Student: The target is tetracycline repressor protein class D, from Eubacteriales.

Target sequence: MAQFTKKAIVEAFLELLNEKPLDKITVKEIVDSCGINRNTFYYHFEDIRALLTFVIDGEVERVAAKNADVQSLEEGFIEAARFALSNKRAVYHIYNSVSREELERYLNSIAQEVVRRLAEGLSVTRDVPEPDRELIIDFYKCGLSGMVMAWVGEGMKADPEQMIRSLGALLKGSIASAMEKGRQRAGRKKQ

Starting minibinder sequence: SFFEFIVLFMAVALAGDDMSPSALAFLYDLVSRMAKELDDDEDRDRDRDRDRDDDRDARRALMSVLRALLVALRRLERRARRR

Predicted starting complex, target first:
């Protein structure tokens, strides 16, 4: 499978570039890293310069493709969380130095603003009476911040990606649905 | 901090394709602020501790992800406005 071999070569090359300059990287290091022979490398790339050109062109195409949908935002946010979490010293300091009450207030503030912006971006929300709008916003704010606080309270052991992807599969569009019910409820009261 | 990214992931997962231009602009501003704070911290650490390769690599990787997020958010905002 030529596509998987090219991918393995690219991944080995990028890993080496993080460690040393381009002119210090050899074909031998690349092939040893991904478990292929030199002839297999040269079947795909004339030299390391050709490999670099292929990587640059692929990154430009990948960035353009990522701008096409919301899935690229989801992948970006979870990847950002993983990189931030992989710094164990920073995680340890946060876990030990910030009171749980301070963290909760901070997360509530962020969650409320994000949920409000999402809800107010829905055209249906304008037709929902303010008490019902605020109730719906408050419910989702508490849900988002509460789930993070529960995860913290359990020692941050579980991988949040699986939980959050499941949340999306079960509850995607639920803010809009709740607002629609609020709009319909207001229409009944006129009668 | 990384708790913010988890909250943002949850919010995007709940909203899906229904994010308005104003919601996307707000997310852009929030991620932009996080990237600026991370960049400011990196400059101070570079001046004080040149031997901490693992921390520096992790911050550079995170910054790269944040910049990709900003590109994606701006593109999605423009697309939503054209609809």
């Amino acid at each position: 499978m030529a596509q998987f071999t090219k991918k393995a070569i690219v991944e080995a090359f990028l890993e080496l570039l993080n460690e040393k300059p381009l002119d210090k990287i050899t074909v031998k290091e690349i092939v040893d890293s991904c478990g292929i022979n030199r002839n297999t490398f040269y079947y795909h790339f004339e030299d390391i310069r050709a490999l670099l050109t292929f990587v640059i062109d692929g990154e430009v195409e990948r960035v353009a493709a990522k701008n096409a949908d919301v899935q690229s935002l989801e992948e970006g946010f979870i990847e950002a969380a993983r990189f931030a979490l992989s710094n164990k010293r920073a995680v340890y300091h946060i876990y030990n130095s910030v009171s749980r009450e301070e963290l909760e207030r901070y997360l509530n503030s962020i969650a409320q603003e994000v949920v409000r912006r999402l809800a107010e971006g829905l055209s249906v929300t304008r037709d929902v009476p303010e008490p019902d709008r605020e109730l719906i916003i408050d419910f989702y704010k508490c849900g988002l911040s509460g789930m993070v606080m529960a995860w913290v309270g359990e020692g941050m052991k579980a991988d949040p990606e699986q939980m959050i992807r499941s949340l999306g599969a079960l509850l995607k569009g639920s803010i809009a649905s709740a607002m629609e019910k609020g709009r319909q409820r207001a229409g009944r009261k006129k009668q | 901090s990384f708790f913010e990214f988890i909250v943002l992931f949850m919010a995007v997962a709940l909203a899906g394709d229904d994010m308005s231009p104003s919601a996307l602009a707000f997310l852009y501003d929030l991620v932009s602020r996080m990237a600026k704070e991370l960049d400011d911290d990196e400059d101070r650490d570079r001046d004080r501790d040149r031997d901490r390769d693992d921390d520096r690599d992790a911050r550079r990787a995170l910054m790269s992800v944040l910049r990709a997020l900003l590109v994606a958010l701006r593109r999605l905002e423009r697309r939503a406005r054209r609809r």

Tutor: All structures and outcomes here are computed, and none has been confirmed by experiment.

Student: What happens with the binder changes V12R and L76R?

Tutor: V12, in helix 1, rests against target E74 and F77, while L76, in helix 3, meets target D69 and L73. This mutant is predicted to be strongly deleterious. It has no reliable placement on the target, so its contacts are unknown. Long, charged arginines may suit these partly nonpolar sites poorly, though either change could be responsible.

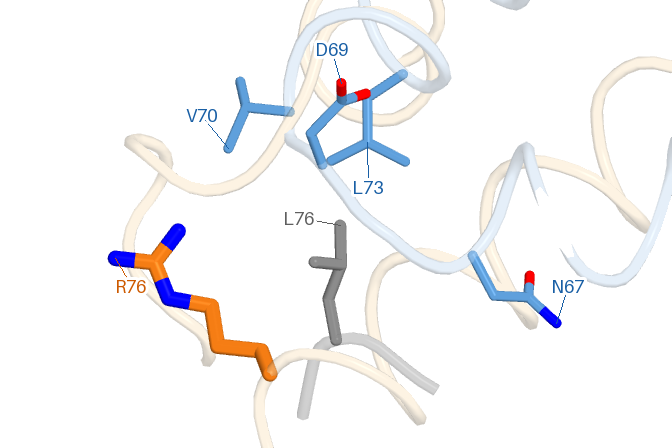
L76R is overlaid on the earlier pose near target D69 and L73, with the old side chain gray, the new one orange and target residues blue. These views use one predicted model apiece and draw its polar contacts as dashes; the text counts only contacts that most of the models share.

Student: How about A13Y with R52K?

Tutor: A13, in helix 1, only grazes target E74, I164, G168 and K172, and loop residue R52 has no consistent partner. The calculation strongly disfavors the pair and leaves the binder's position uncertain. Lysine preserves the charge, so crowding by the much larger tyrosine is a plausible, unproven cause.

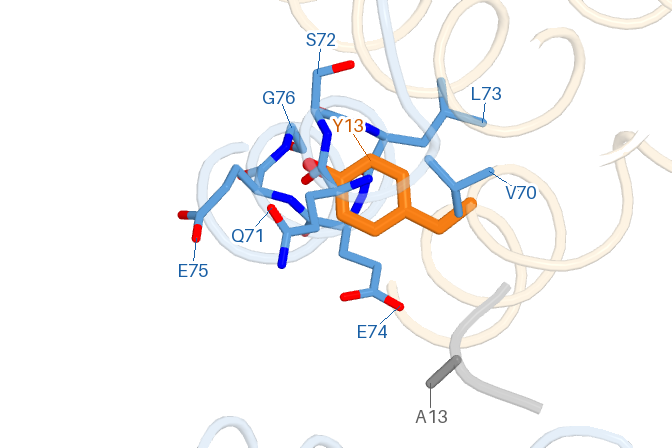
A13Y is superimposed on the earlier pose beside target V70 through G76.

Student: And F3L together with L62N?

Tutor: F3, in helix 1, nestles among target I94, L103, V148, W151, V152 and M156. L62, in helix 3, lies against target A80, F83 and A84. The predicted effect is severely deleterious, with no dependable pose. Leucine may underfill the first hydrophobic site, and asparagine may bury a polar amide in the second.

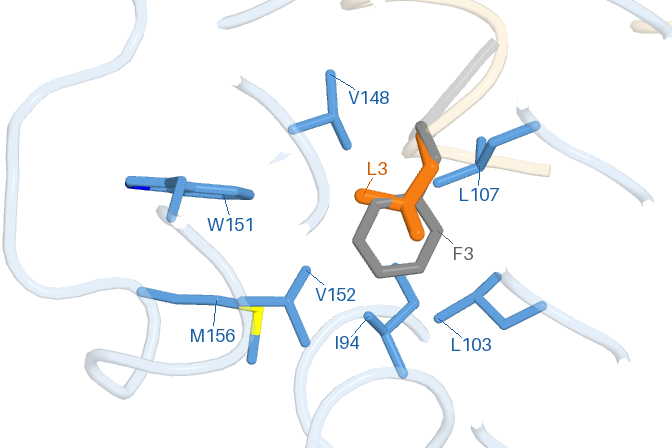
F3L is shown among target I94, L103, V148 and W151.

Student: What does A58M do?

Tutor: A58, in helix 3, makes no lasting contact with the target. The change is predicted to be beneficial, and this mutant replaces the start as the working design. M58 reaches target L52, F83 and S86, so its flexible, nonpolar side chain probably covers surface that alanine leaves open. Nearby, binder D57 gains a salt bridge to target R49, although binder D54 now approaches the similarly charged target D23.

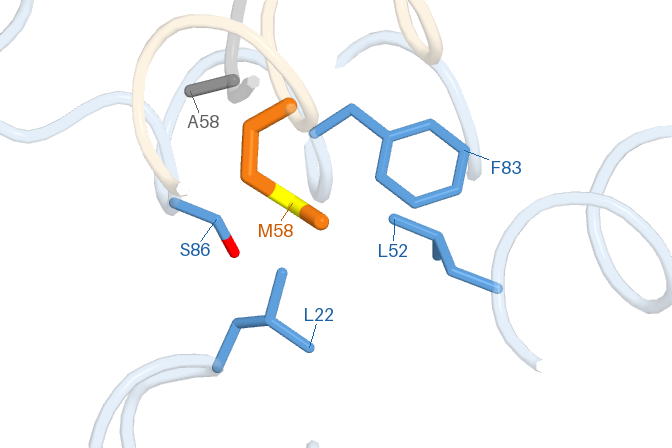
A58M appears with target L22, L52, F83 and S86.

Student: What if F26W is added?

Tutor: F26, in helix 2, leans on target E113, V114 and R117. The mutant is heavily disfavored by the calculation and cannot be placed with confidence. Tryptophan is a larger aromatic residue, but the contacts do not explain the result.

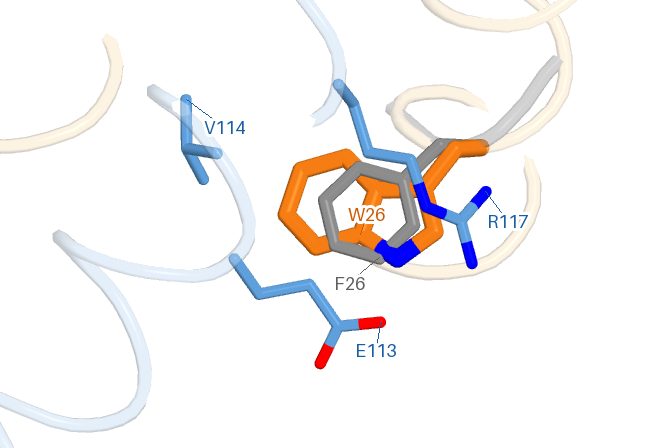
F26W is overlaid on the earlier pose beside target E113, V114 and R117.

Student: And F2A with F3M?

Tutor: Both sit at the beginning of helix 1. In the working design, F2 contacts target A81, A84, L85 and W151, and F3 contacts target I94, L103, V152 and M156. Together the changes are predicted to be very deleterious, and no clear binding arrangement emerges. Removing two neighboring rings probably strips away much of the hydrophobic packing here, though their separate contributions are unknown.

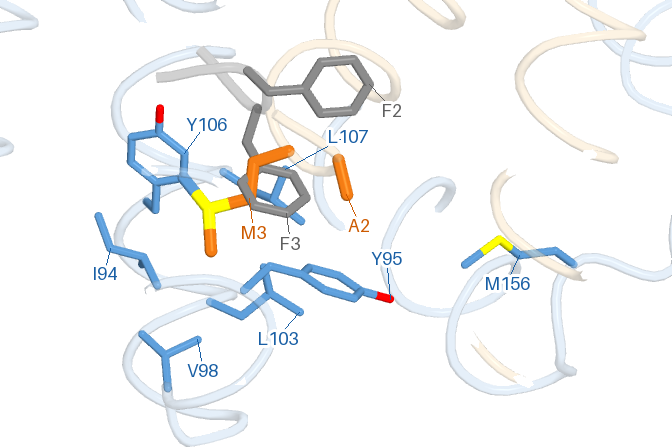
F3M and F2A are shown near target I94, L103, Y106 and M156.

Student: How does F9Y fare?

Tutor: F9, in helix 1, touches target E74, I78, E161, I164 and R165. Tyrosine is predicted to be highly deleterious, and its pose is not trustworthy. The only addition is a hydroxyl group, which may lack room or a well-placed hydrogen-bond partner near those isoleucines.

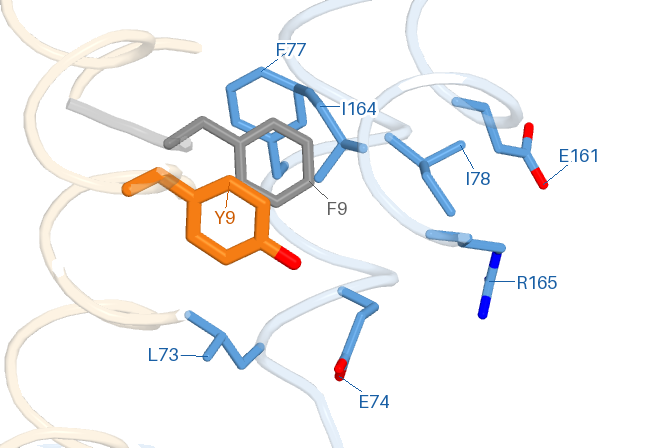
F9Y is drawn with target E74, I78, E161, I164 and R165.

Student: What about L24I and R52L?

Tutor: L24, in helix 2, just brushes target L73, and R52, in its loop, has no regular contact with the target. The calculation disfavors this mutant by a wide margin and gives it no convincing placement. Such sparse contacts do not account for that. An effect on the binder's own fold is possible, since isoleucine branches close to the backbone and the loop loses a charge.

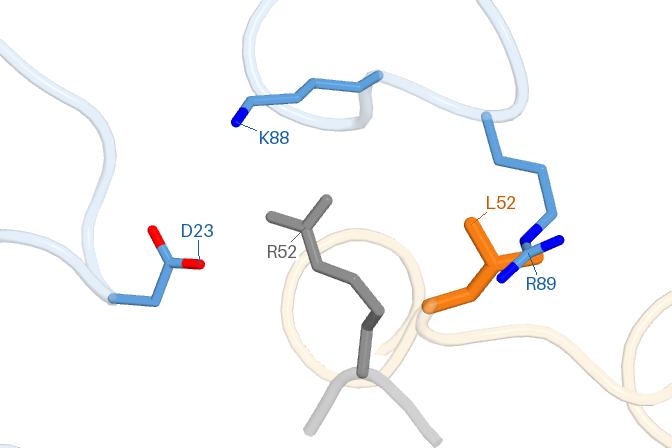
R52L is laid over the earlier pose near target D23, K88 and R89.

Student: What comes of combining V7I with F26W?

Tutor: V7, in helix 1, touches target A111, and F26 lies against target E113, V114 and R117. This combination is favored by the calculation, so both changes join A58M in the working design. I7 contacts target I110 and L144 as well as A111, while W26 keeps the partners that phenylalanine has. Because F26W alone is strongly disfavored, V7I appears to make the difference, perhaps by filling a small hydrophobic gap with its extra carbon. Whether tryptophan helps in this setting or is merely tolerated remains open.

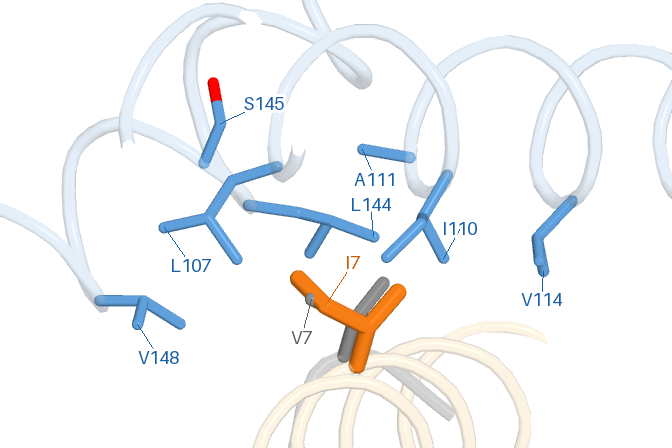
V7I is shown among target L107, I110, A111 and L144.

Student: How do L8Y and V71R turn out?

Tutor: L8, in helix 1, rests on target F77, and V71, in helix 3, on target A64. The prediction is a large deleterious effect, with the binder's location unresolved. Each change puts a bigger, more polar side chain at a nonpolar contact, so either might disrupt the fit.

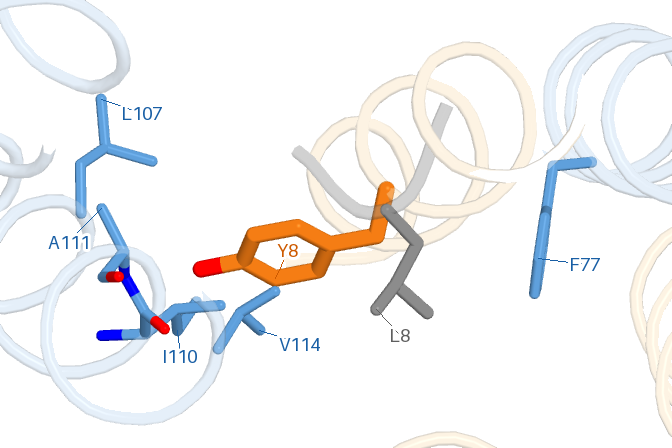
L8Y is superimposed on the earlier pose with target F77, L107, I110, A111 and V114.

Student: And F9G with D54A?

Tutor: F9 still meets target E74, I78, E161, I164 and R165. D54, in helix 3, touches target L22 and D23 and hydrogen-bonds to the backbone of D23, which puts two negative charges close together. The mutant is predicted to be beneficial and becomes the working design. G9 only skims target F77 and I164, while A54 retains contact with L22 and D23. Alanine gives up the hydrogen bond but probably relieves charge repulsion. Losing the ring may also let helix 1 settle differently, as binder I6 trades target A81 for W151 and binder A13 rests more fully on target E74. Neither change can be credited alone.

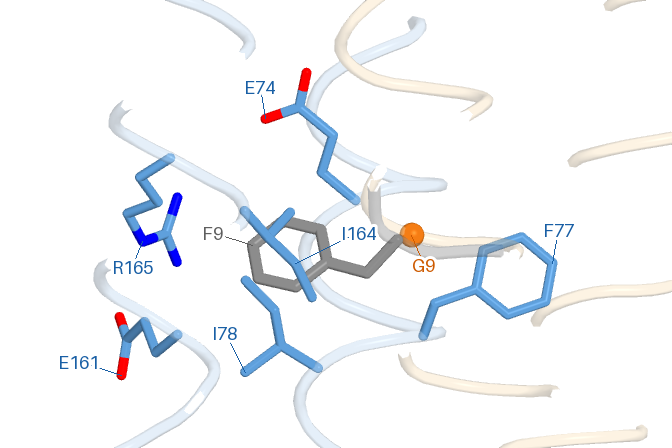
F9G appears beside target E74, F77, I78 and I164.

Student: What is the effect of L14I plus V65M?

Tutor: L14, in helix 1, sits among target Y140, L144, L167 and L171, and its backbone hydrogen-bonds to that of target G173. V65, in helix 3, contacts target G76, E79, A80 and F83. The pair is predicted to be neutral, so the working design stays. I14 keeps the hydrogen bond and L171 and adds target I175, but loses its other partners. M65 keeps valine's partners and extends to target E59, V60 and V63. The two changes could offset each other, or each could matter little.

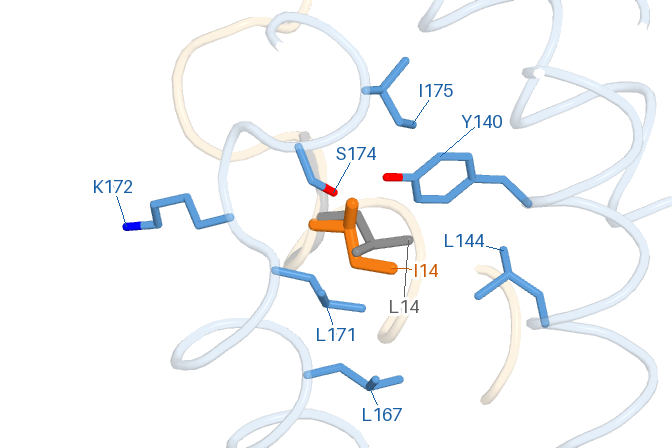
L14I is drawn with target Y140, L144, L167, L171 and I175.

Student: And V65M by itself?

Tutor: Valine again starts out against target G76, E79, A80 and F83. The calculation is essentially indifferent to the change, and it is not kept. Methionine once more adds target E59, V60 and V63, so a wider reach need not improve a design. The cost of ordering a flexible side chain may cancel the extra packing. This also suggests that L14I has little effect in the preceding mutant.

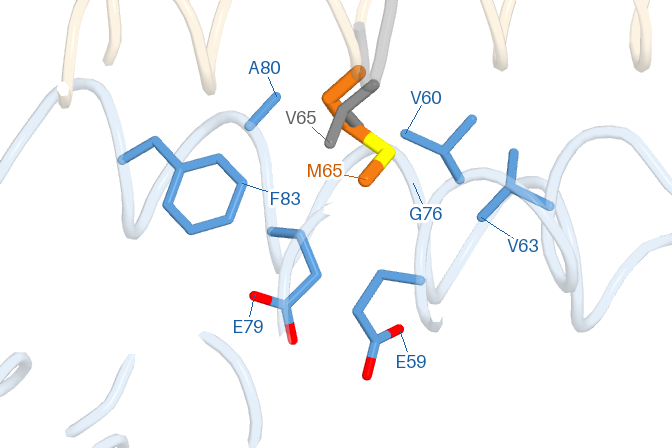
V65M is shown with target E59, V60, V63, E79 and F83.

Student: What about D18A with V65Y?

Tutor: D18, in the loop after helix 1, touches target L122, and V65 occupies the same patch from target G76 to F83. This mutant is disfavored by the calculation. A18 makes only glancing contact with target L122 and A176. Y65 keeps E79, A80 and F83 but loses G76, and elsewhere on helix 3, binder A54 loses target L22 and binder L69 loses target V63. The rigid ring may nudge that helix, though the reduced loop contact could also contribute.

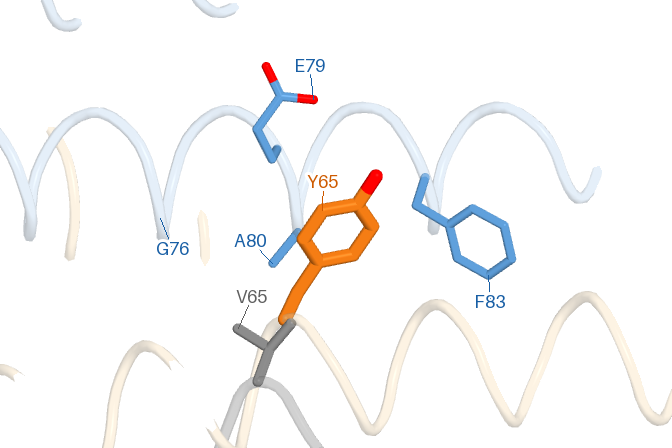
V65Y appears against target G76, E79, A80 and F83.

Student: How does the mutant with L66P and L76I do?

Tutor: Both are in helix 3, where L66 lightly touches target A80 and L76 meets target D69 and L73. It is predicted to be strongly deleterious. P66 has no persistent target contact, and I76 retains only L73. Proline lacks the backbone hydrogen needed within a helix, so distortion of helix 3 is a likely cause, although the two changes are not separated.

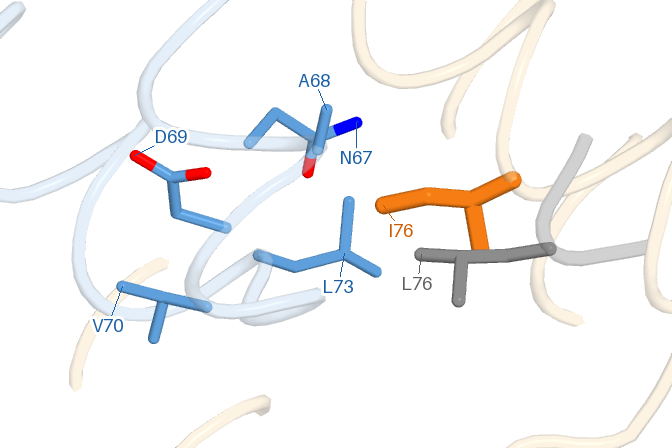
L76I is shown near target A68, D69, V70 and L73.

Student: And I6P with L8I?

Tutor: In helix 1, I6 lies against target W151 and P160, and L8 against target F77 and V114. The predicted outcome is neutral, and the working design is unchanged. P6 grazes target A81, V148, W151, M163 and I164, while I8 keeps F77 alone. The backbone of binder S1 gains a hydrogen bond to target Y106, which may compensate for the lighter packing. Proline may also be easier to accommodate near the start of a helix than in its middle.

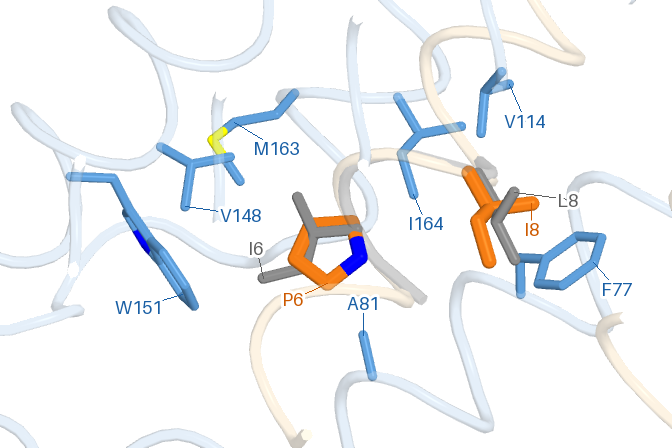
I6P and L8I are drawn with target F77, A81, V114 and W151.

Student: What happens when K36E accompanies V65M?

Tutor: K36, in helix 2, has no stable contact with the target, and V65 touches target G76, E79, A80 and F83. The calculation strongly disfavors this pair. E36 also lacks a steady partner, M65 contacts only E79, A80 and F83, and binder A54 loses target L22 and D23. Since V65M alone is neutral, the charge reversal is implicated, by itself or in combination. It may disturb interactions within the binder, but no direct target contact explains it.

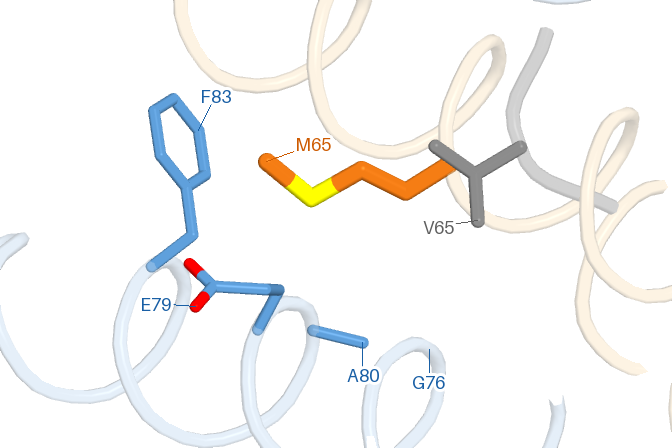
V65M is pictured beside target G76, E79, A80 and F83.

Student: Which design comes out best overall?

Tutor: It is the working design carrying V7I, F9G, F26W, D54A and A58M. The calculation favors it greatly over the start and predicts its interface with confidence.

Final sequence: SFFEFIILGMAVALAGDDMSPSALAWLYDLVSRMAKELDDDEDRDRDRDRDRDADRDMRRALMSVLRALLVALRRLERRARRR

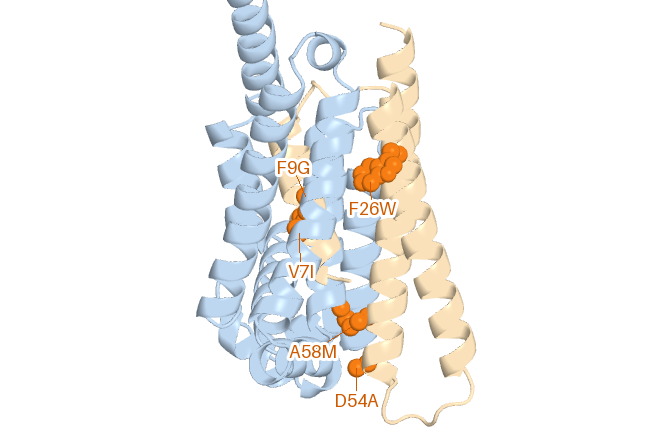
The whole final complex is shown with the target pale blue, the binder pale orange and the side chains that differ from the start as orange spheres.

Student: What does this target want from a binder?

Tutor: The predictions favor a broad, mostly hydrophobic interface carried by binder helices 1 and 3. On helix 1, they favor keeping aromatic F2 and F3 near target L85, I94 and L103, and aliphatic side chains at 8 and 12 against target F77. Binder M10 and L14 cover the region around target L144 and L167. Isoleucine at 7, beside target I110 and A111, is favored in company with W26, which lies along target E113, V114 and R117. On helix 3, methionine is preferred to alanine at 58, near target F83, and nonpolar L62, V65, L69 and L76 continue the contact surface. Uncharged alanine at 54, next to target D23, is favored together with glycine at 9.

The predictions argue against tyrosine at binder position 9 and against W26 without I7. Less certainly, because the evidence comes from paired changes, they discourage a bulky residue at 13, polar or charged replacements at 8, 12, 62, 71 and 76, tyrosine at 65, proline in the middle of helix 3, and charge reversal at 36.